# Mutating a minibinder against a bacterial DUF2188 domain-containing protein

The target has this sequence: MPAQERPKLKVYEVAPDPKGGWRGAALGSSRAVAKGATKELVVKRTISAAKRQPAASVRIKGRDGRVQEERTYPRRADPSSSSR

The 63-residue binder starts as: SNLVLESYVFLATKKDAEKALVRKKKELEKEFRDEIKKKGLRLRHDLYFSKKLGVWVVRFVIN

Computed backbone of the complex, before any changes:
């Protein structure tokens, strides 16, 4: 998919880790928010981190480096307003 | 706007896209159970071939 029409999303990426397994991190960050042996676990943990942001997107890459899936959370799904 | 998710999955074949649709729909219904049940949001999907990208696409929207 082309770039999102809305700017200012915090973008996370899940990709193969050169040292083995999978790695999830925000673009521009040297720190991973998740690492693990399986893509599924790292995707779940990276999505959890992304959902804590006001707006975020997660790009999920395959072993060849191509984006296989992009998930966009344009706003927090469960804000504190539910505690009325 | 009620939009809480927009997702794209890119597949090489129609058959792979159909399989991804079934699997991802169940996954998203589970992940967004509260939004669907509590807020009455709906999960919608579309499956199409993108001539521009040369791949099959499954798009999901929850709003």
């Amino acid at each position: 998919m082309p770039a999102q029409e809305r700017p200012k999303l915090k973008v996370y990426e899940v990709a193969p880790d050169p040292k083995g397994g999978w790695r999830g991190a925000a673009l521009g960050s040297s720190r991973a928010v998740a690492k693990g042996a399986t893509k599924e676990l790292v995707v779940k943990r990276t999505i959890s981190a992304a959902k804590r942001q006001p707006a975020a997107s997660v790009r999920i890459k395959g072993r060849d480096g191509r984006v296989q899936e992009e998930r966009t959370y344009p706003r927090r799904a469960d804000p504190s307003s539910s505690s009325r | 706007s009620n939009l809480v998710l927009e997702s794209y999955v890119f597949l090489a074949t129609k058959k792979d896209a159909e399989k991804a649709l079934v699997r991802k729909k169940k996954e998203l219904e589970k992940e967004f159970r509260d939004e669907i049940k509590k807020k009455g949001l709906r999960l919608r999907h579309d499956l199409y071939f993108s001539k521009k990208l040369g791949v099959w696409v499954v798009r999901f929207v929850i709003n």

The site is the target's strand from Q68 to Y73, flanked by loop residues V67, P74 and R75. The binder's first strand lies alongside it, with E6, Y8 and F10 forming backbone hydrogen bonds to target T72, E70 and Q68. From the binder's first helix, K24 pairs with target E69, E27 and E31 pair with target R71, and F32 rests against target Y73.

All structures and binding outcomes here are computed, not measured. Each trial mutates the parent sequence, meaning the best binder so far, and is compared with it.

## E31N + L53H

Does E31N + L53H compromise predicted binding? Yes, severely, and the parent sequence stays. In the parent's helix, E31 forms salt bridges with target K51 and R71 and a hydrogen bond with Y73, while loop residue L53 has no lasting contact. Shorter, neutral asparagine cannot form those bridges, but the variant cannot be placed reliably, so the cause is uncertain.

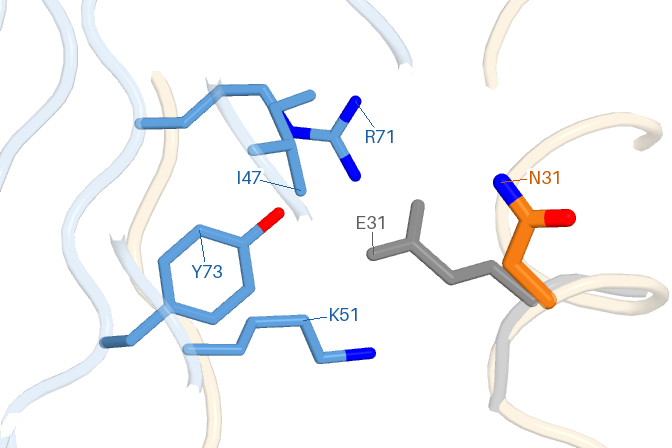
E31N overlaid on the parent's pose near target K51, R71 and Y73, with the old side chain gray, the new one orange and target residues blue. Dashes in these pictures mark polar contacts in a single prediction; only those that persist from model to model count as bonds in the text.

## L3F + F10M

Is L3F + F10M a predicted gain, a loss or neutral for binding? A loss, so it is dropped. Loop residue L3 rests against target P74, whereas the larger F3 only grazes A77. On the strand, M10 keeps the backbone bond and the contacts with target V67, Q68 and E69. Losing the proline contact or the flat ring at position 10 could each matter.

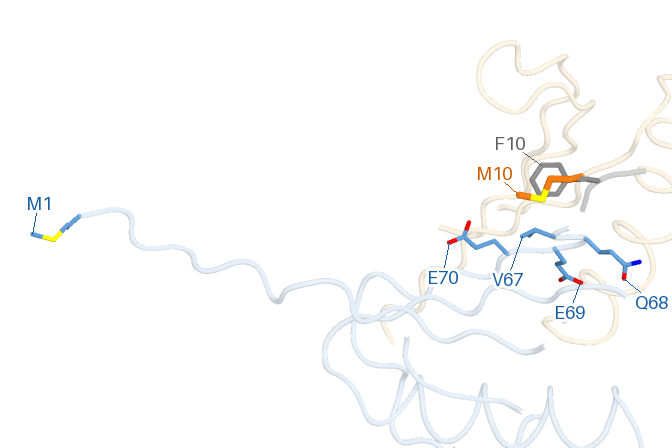
F10M beside target V67, Q68 and E69.

## N2W + L5Y

Would N2W + L5Y hold the target more firmly in the prediction? No, less firmly, and neither mutation is kept. Loop residue N2 has no stable partner, while W2 reaches target D78 and P79. Strand residue L5 lies against target Y73, and Y5 adds R71. The contacts do not explain the decline: touching more of the target need not mean fitting it better.

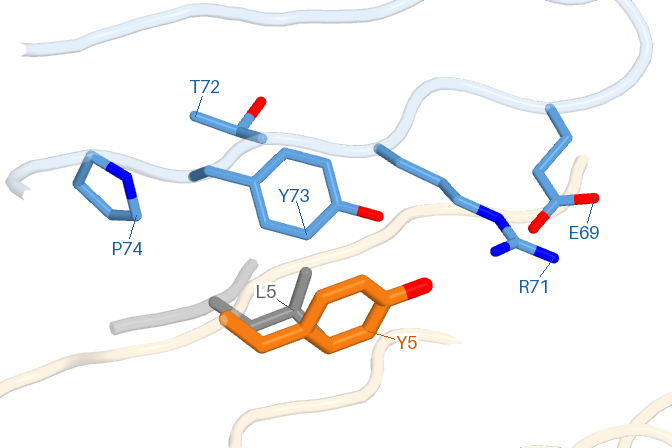
L5Y near target R71 and Y73.

## K24H + E27Q

Is K24H + E27Q likely to improve, impair or maintain binding? It is predicted to impair it, so the parent sequence stands. The helix loses the salt bridges from K24 to target E69 and from E27 to target R71. H24 only brushes E69, and Q27 finds no regular partner. These largely uncharged replacements probably complement the charged surface less well.

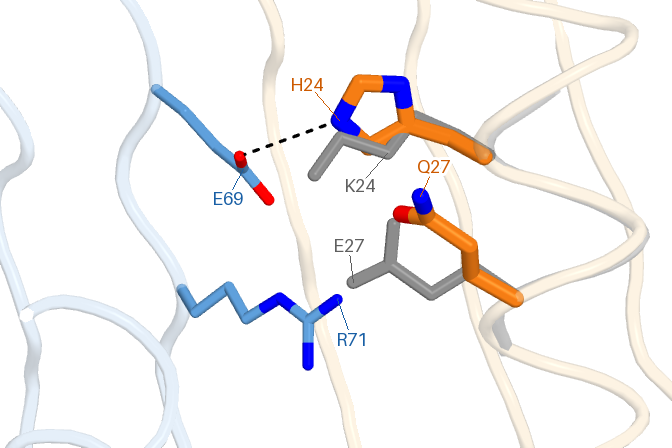
K24H and E27Q facing target E69 and R71.

## F10M + F32W

What impact is F10M + F32W expected to have on binding? Negative, most likely, and the pair is discarded. This time M10 keeps its backbone bond to target Q68 but loses the packing against V67, Q68 and E69. On the helix, W32 merely skims target K51 and Y73, where F32 sits snugly against Y73. Looser packing at either position could be responsible.

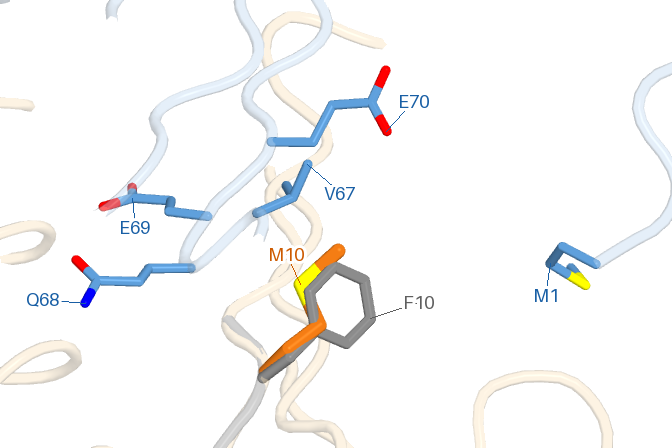
F10M alongside target V67, Q68 and E69.

## L3V + S7A

Does L3V + S7A compromise modelled binding? No, it is an improvement, and the variant becomes the parent sequence. V3 meets target P74 as leucine did, and strand residue A7 meets target R71 as serine did. Since the partners are unchanged, the reason is unclear. Valine may fit the proline more neatly, or alanine may spare the cost of burying a hydroxyl.

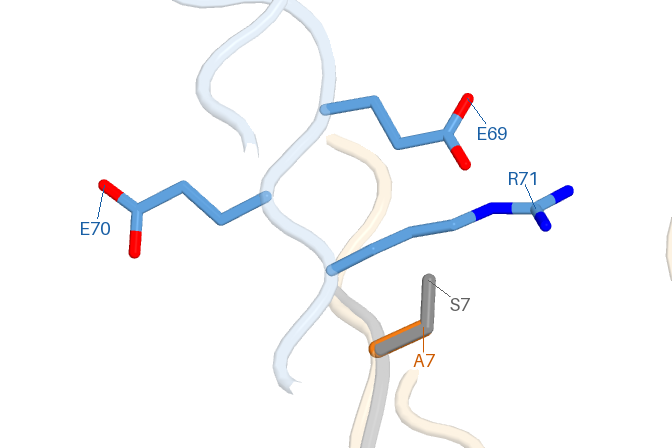
S7A next to target E69, E70 and R71.

## E27H + F32K

Does E27H + F32K count as a gain, a loss or neutral? A large predicted loss, so the parent sequence remains. The mutations remove an acid that pairs with target R71 and a ring that covers target Y73. Adding lysine near the target's positive K51 and R71 could cause repulsion, though the modelled complex is too uncertain to show this.

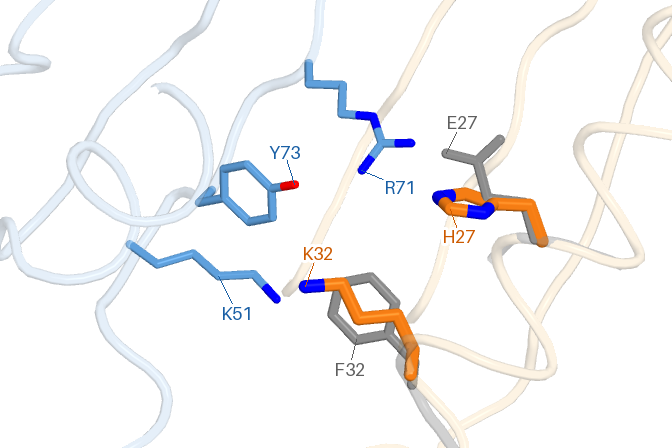
E27H and F32K overlaid on the parent's pose near target K51, R71 and Y73.

## V4I + Y8R

Does V4I + Y8R leave the target bound more firmly? Yes, according to the prediction, and both mutations join the parent sequence. On the strand, I4 brushes target T72, Y73 and P74 just as valine did. R8 keeps the backbone bond to target E70 and adds a salt bridge with its side chain.

That charge pair is the likeliest source of the gain, although it is not tested alone. The gain comes even as A7 loosens from target R71 and F32 from Y73.

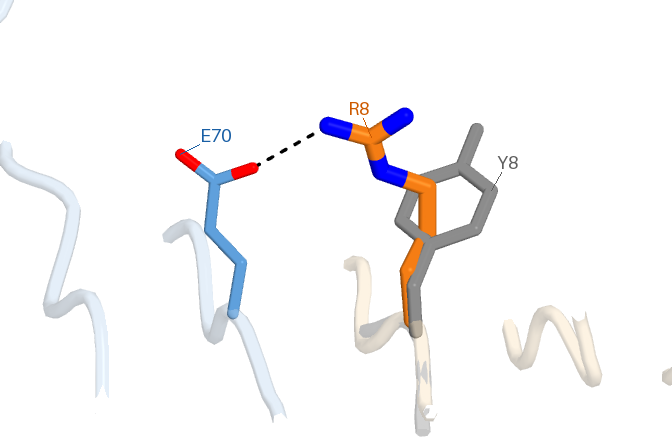
Y8R beside target E70.

## I4M + E35D

Should we expect I4M + E35D to improve, impair or maintain binding? It likely maintains it, and the parent sequence is retained. M4 stays in the same light contact with target T72, Y73 and P74. On the helix, D35 forms a salt bridge with target R84 that E35 lacks. R84 ends the target chain and may be too mobile to anchor anything.

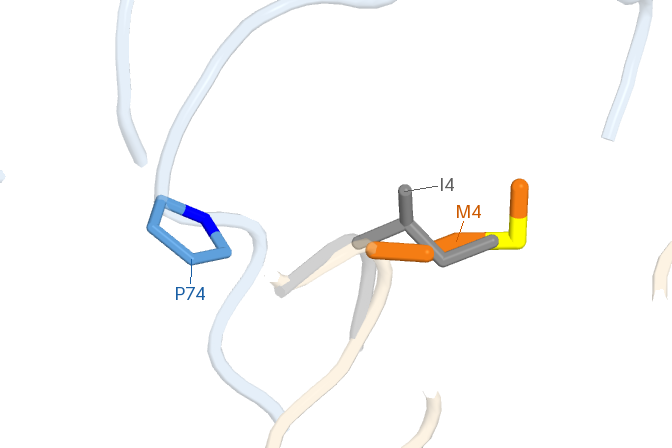
I4M near target P74.

## V3S + E31R

How does V3S + E31R affect predicted binding? Very negatively, so it is set aside. Small, polar S3 only grazes target P74 and R75, giving up valine's nonpolar packing. R31 replaces a salt bridge to target R71 with two positive charges side by side. Elsewhere, L5 leaves R71 and F32 gains target R84. Repulsion and lost packing are both plausible causes.

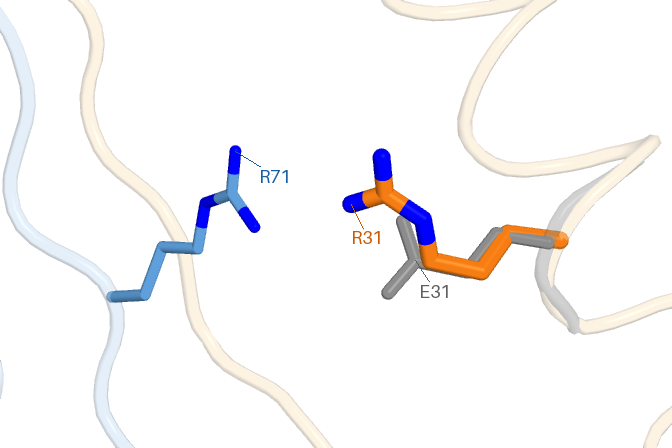
E31R facing target R71.

## N2Q + K24W

Is N2Q + K24W predicted to compromise binding? Yes, greatly, and it is not kept. Q2 hydrogen-bonds to and lies against target R75, which N2 only brushes. W24 covers target E69 and R71 but cannot form lysine's salt bridge with E69, and the binder's V9 loses its own E69 contact. Although E31 gains a bridge to target K51, a bulky ring seems a poor partner for these charges.

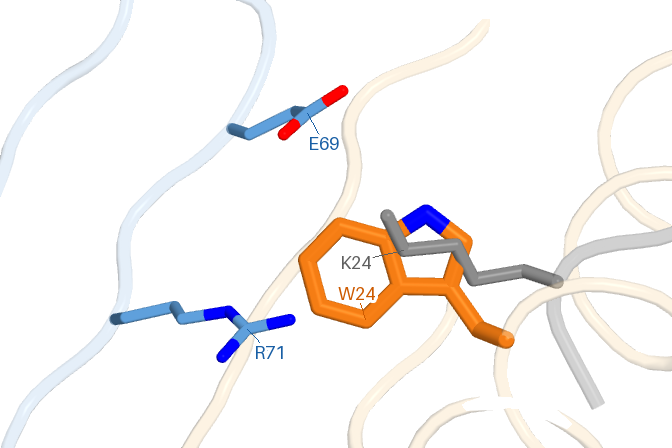
K24W against target E69 and R71.

## E6L + K39S

Would you class E6L + K39S as a gain, a loss or neutral? A large loss in the prediction, leaving the parent sequence in place. L6 retains the backbone bond to target T72, and helix position 39 has no lasting target contact before or after.

Yet the binder shifts. V3 yields target P74 to I4, L5 leaves R71 and Y73, A7 settles against R71, and E31 reaches K51. The rearrangement may explain the loss, but the contacts do not reveal which mutation triggers it.

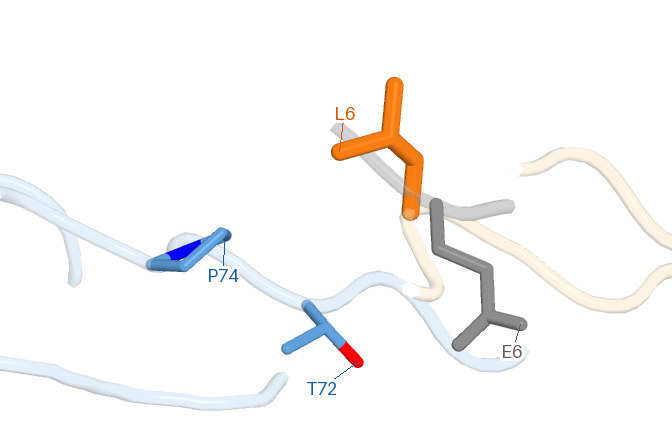
E6L near target T72 and P74.

## A7Q + R8Y

Is the target expected to be held more firmly with A7Q + R8Y? No, far less firmly, so A7 and R8 stay. Q7 turns alanine's faint contacts into a hydrogen bond with target E69 and packing against R71. Y8 keeps the backbone bond to target E70 but loses the salt bridge. This supports the value of arginine, although glutamine may also crowd the interface.

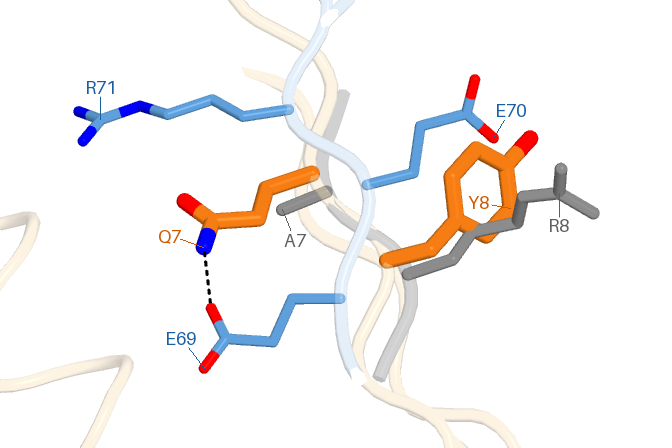
A7Q and R8Y beside target E69, E70 and R71.

## E6Q + F10L

Will E6Q + F10L improve, impair or maintain modelled binding? It likely impairs it, and the variant is dropped. The backbone bonds to target T72 and Q68 survive, and E31 gains a bridge to target K51. L10 still meets target V67 and Q68 but no longer E69. Leucine may cover this patch less well than a ring, though losing the charge of E6 could contribute.

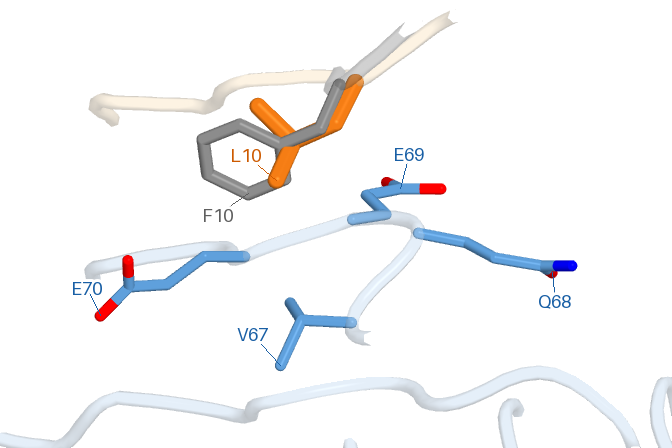
F10L near target V67, Q68 and E69.

## I4V + L5V

What is the expected impact of I4V + L5V on binding? Negligible, most likely, so the parent sequence is unchanged. V4 keeps the light contacts with target T72, Y73 and P74. V5 still meets target Y73 but falls short of R71, which L5 also reaches by this stage. That reach appears dispensable, and the tolerated return to V4 again points to R8 for the earlier gain.

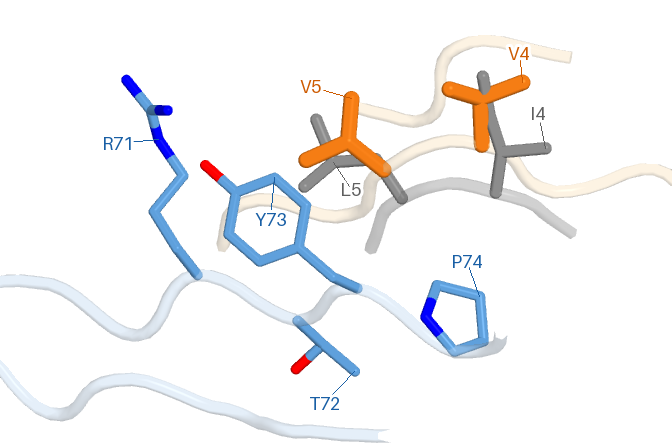
I4V and L5V along target R71, T72, Y73 and P74.

## K24L + E35S

Does K24L + E35S compromise binding in the model? Yes, and it is not carried forward. L24 only skims target E69 and R71, losing lysine's salt bridge, while position 35 stays unengaged. New contacts from E31 to target K51 and from F32 to Y73 do not compensate. The bridge to E69 apparently outweighs the drawback of having lysine near positive R71.

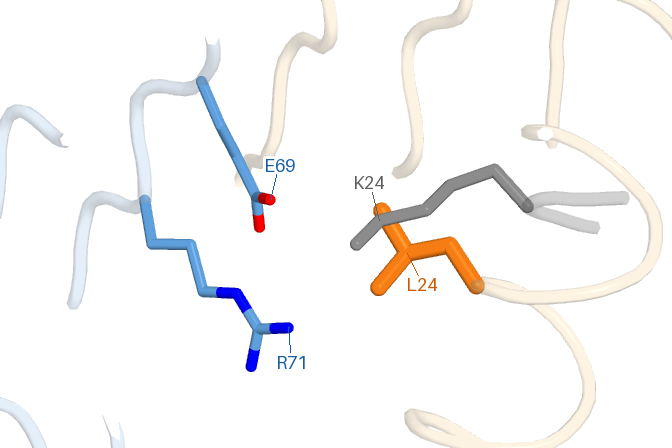
K24L facing target E69 and R71.

## F10Y + K39G

Is F10Y + K39G a gain, a loss or neutral for predicted binding? Neutral, so the parent sequence holds. Y10 preserves phenylalanine's contacts and adds packing and a hydrogen bond with target E70, but R8 loses its salt bridge to that same residue. One interaction may simply replace the other. G39, like K39, has no stable target partner.

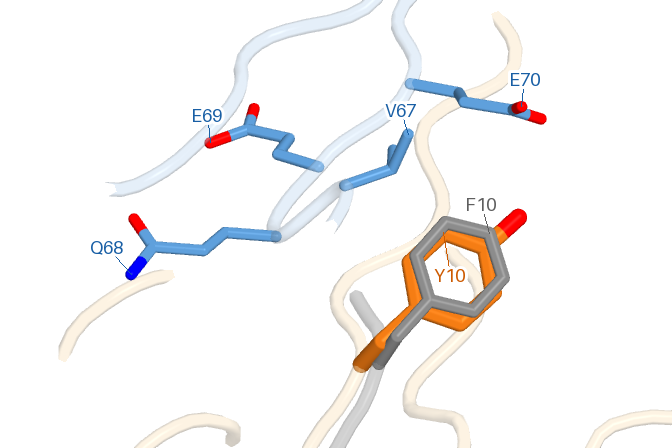
F10Y beside target V67, Q68, E69 and E70.

## F10E + E27N

Would F10E + E27N make the modelled grip firmer? No, much weaker, and it is discarded. E10 keeps the backbone bond to target Q68 but loses all the ring's packing. E27, by now only brushing target R71, becomes an unengaged asparagine. The binder shifts and L5 leaves R71. Placing an acid near target E69 and E70 probably compounds the loss of the ring.

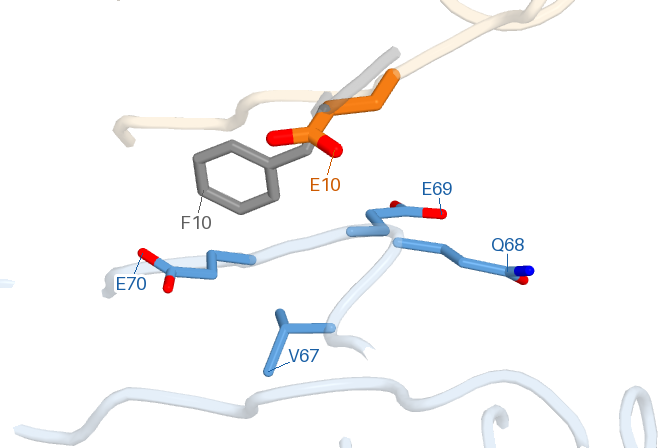
F10E near target V67, Q68, E69 and E70.

## V3I + E31V

Is V3I + E31V expected to improve, impair or maintain binding? It likely maintains it, so the parent sequence stays. I3 rests against target P74 as valine does. V31 gives up the salt bridge to target R71 but lies against R84 and hydrogen-bonds to it through the backbone, while F32 also meets R84. The bridge thus seems replaceable, perhaps because these contacts compensate.

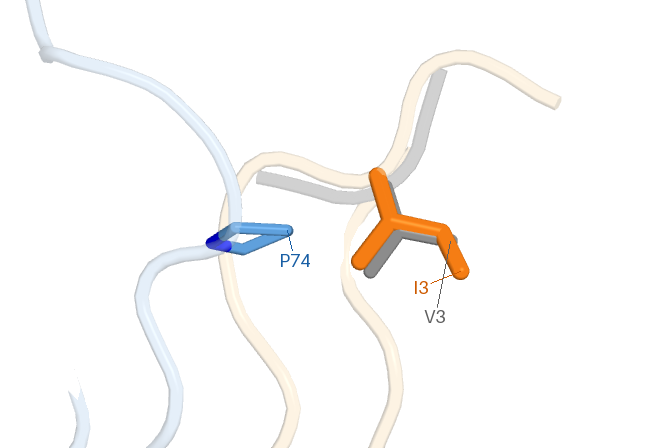
V3I against target P74.

## The resulting binder

The best design carries L3V + V4I + S7A + Y8R and is predicted to bind far better than the start, with a confidently modelled interface.

Its sequence is: SNVILEARVFLATKKDAEKALVRKKKELEKEFRDEIKKKGLRLRHDLYFSKKLGVWVVRFVIN

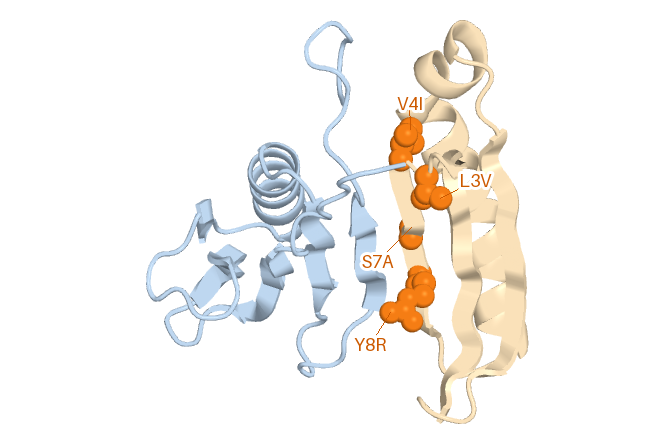
The final complex, with the target pale blue, the binder pale orange and side chains that differ from the start as orange spheres.

## What this target wants

The predictions favor a binder strand whose backbone at positions 6, 8 and 10 pairs with target T72, E70 and Q68. Because mutations came in pairs, the side-chain preferences are inferences.

Positive charges appear to suit the target's acids, with binder R8 facing E70 and K24 facing E69. Position 10 favors phenylalanine or tyrosine over target V67, Q68 and E69. Valine or isoleucine at position 3 suits target P74, leucine or valine at position 5 suits Y73, and V9 lies against E69. Alanine is the best-supported choice at position 7. Glutamate at position 31 complements target R71, though valine is tolerated alongside V3I.

The predictions argue against positive residues at binder positions 31 and 32, an acid at 10, large rings at 3 and 5, and replacing E6 or K24. Extra contacts with the target's tail, from D78 to R84, bring no predicted net gain in these trials.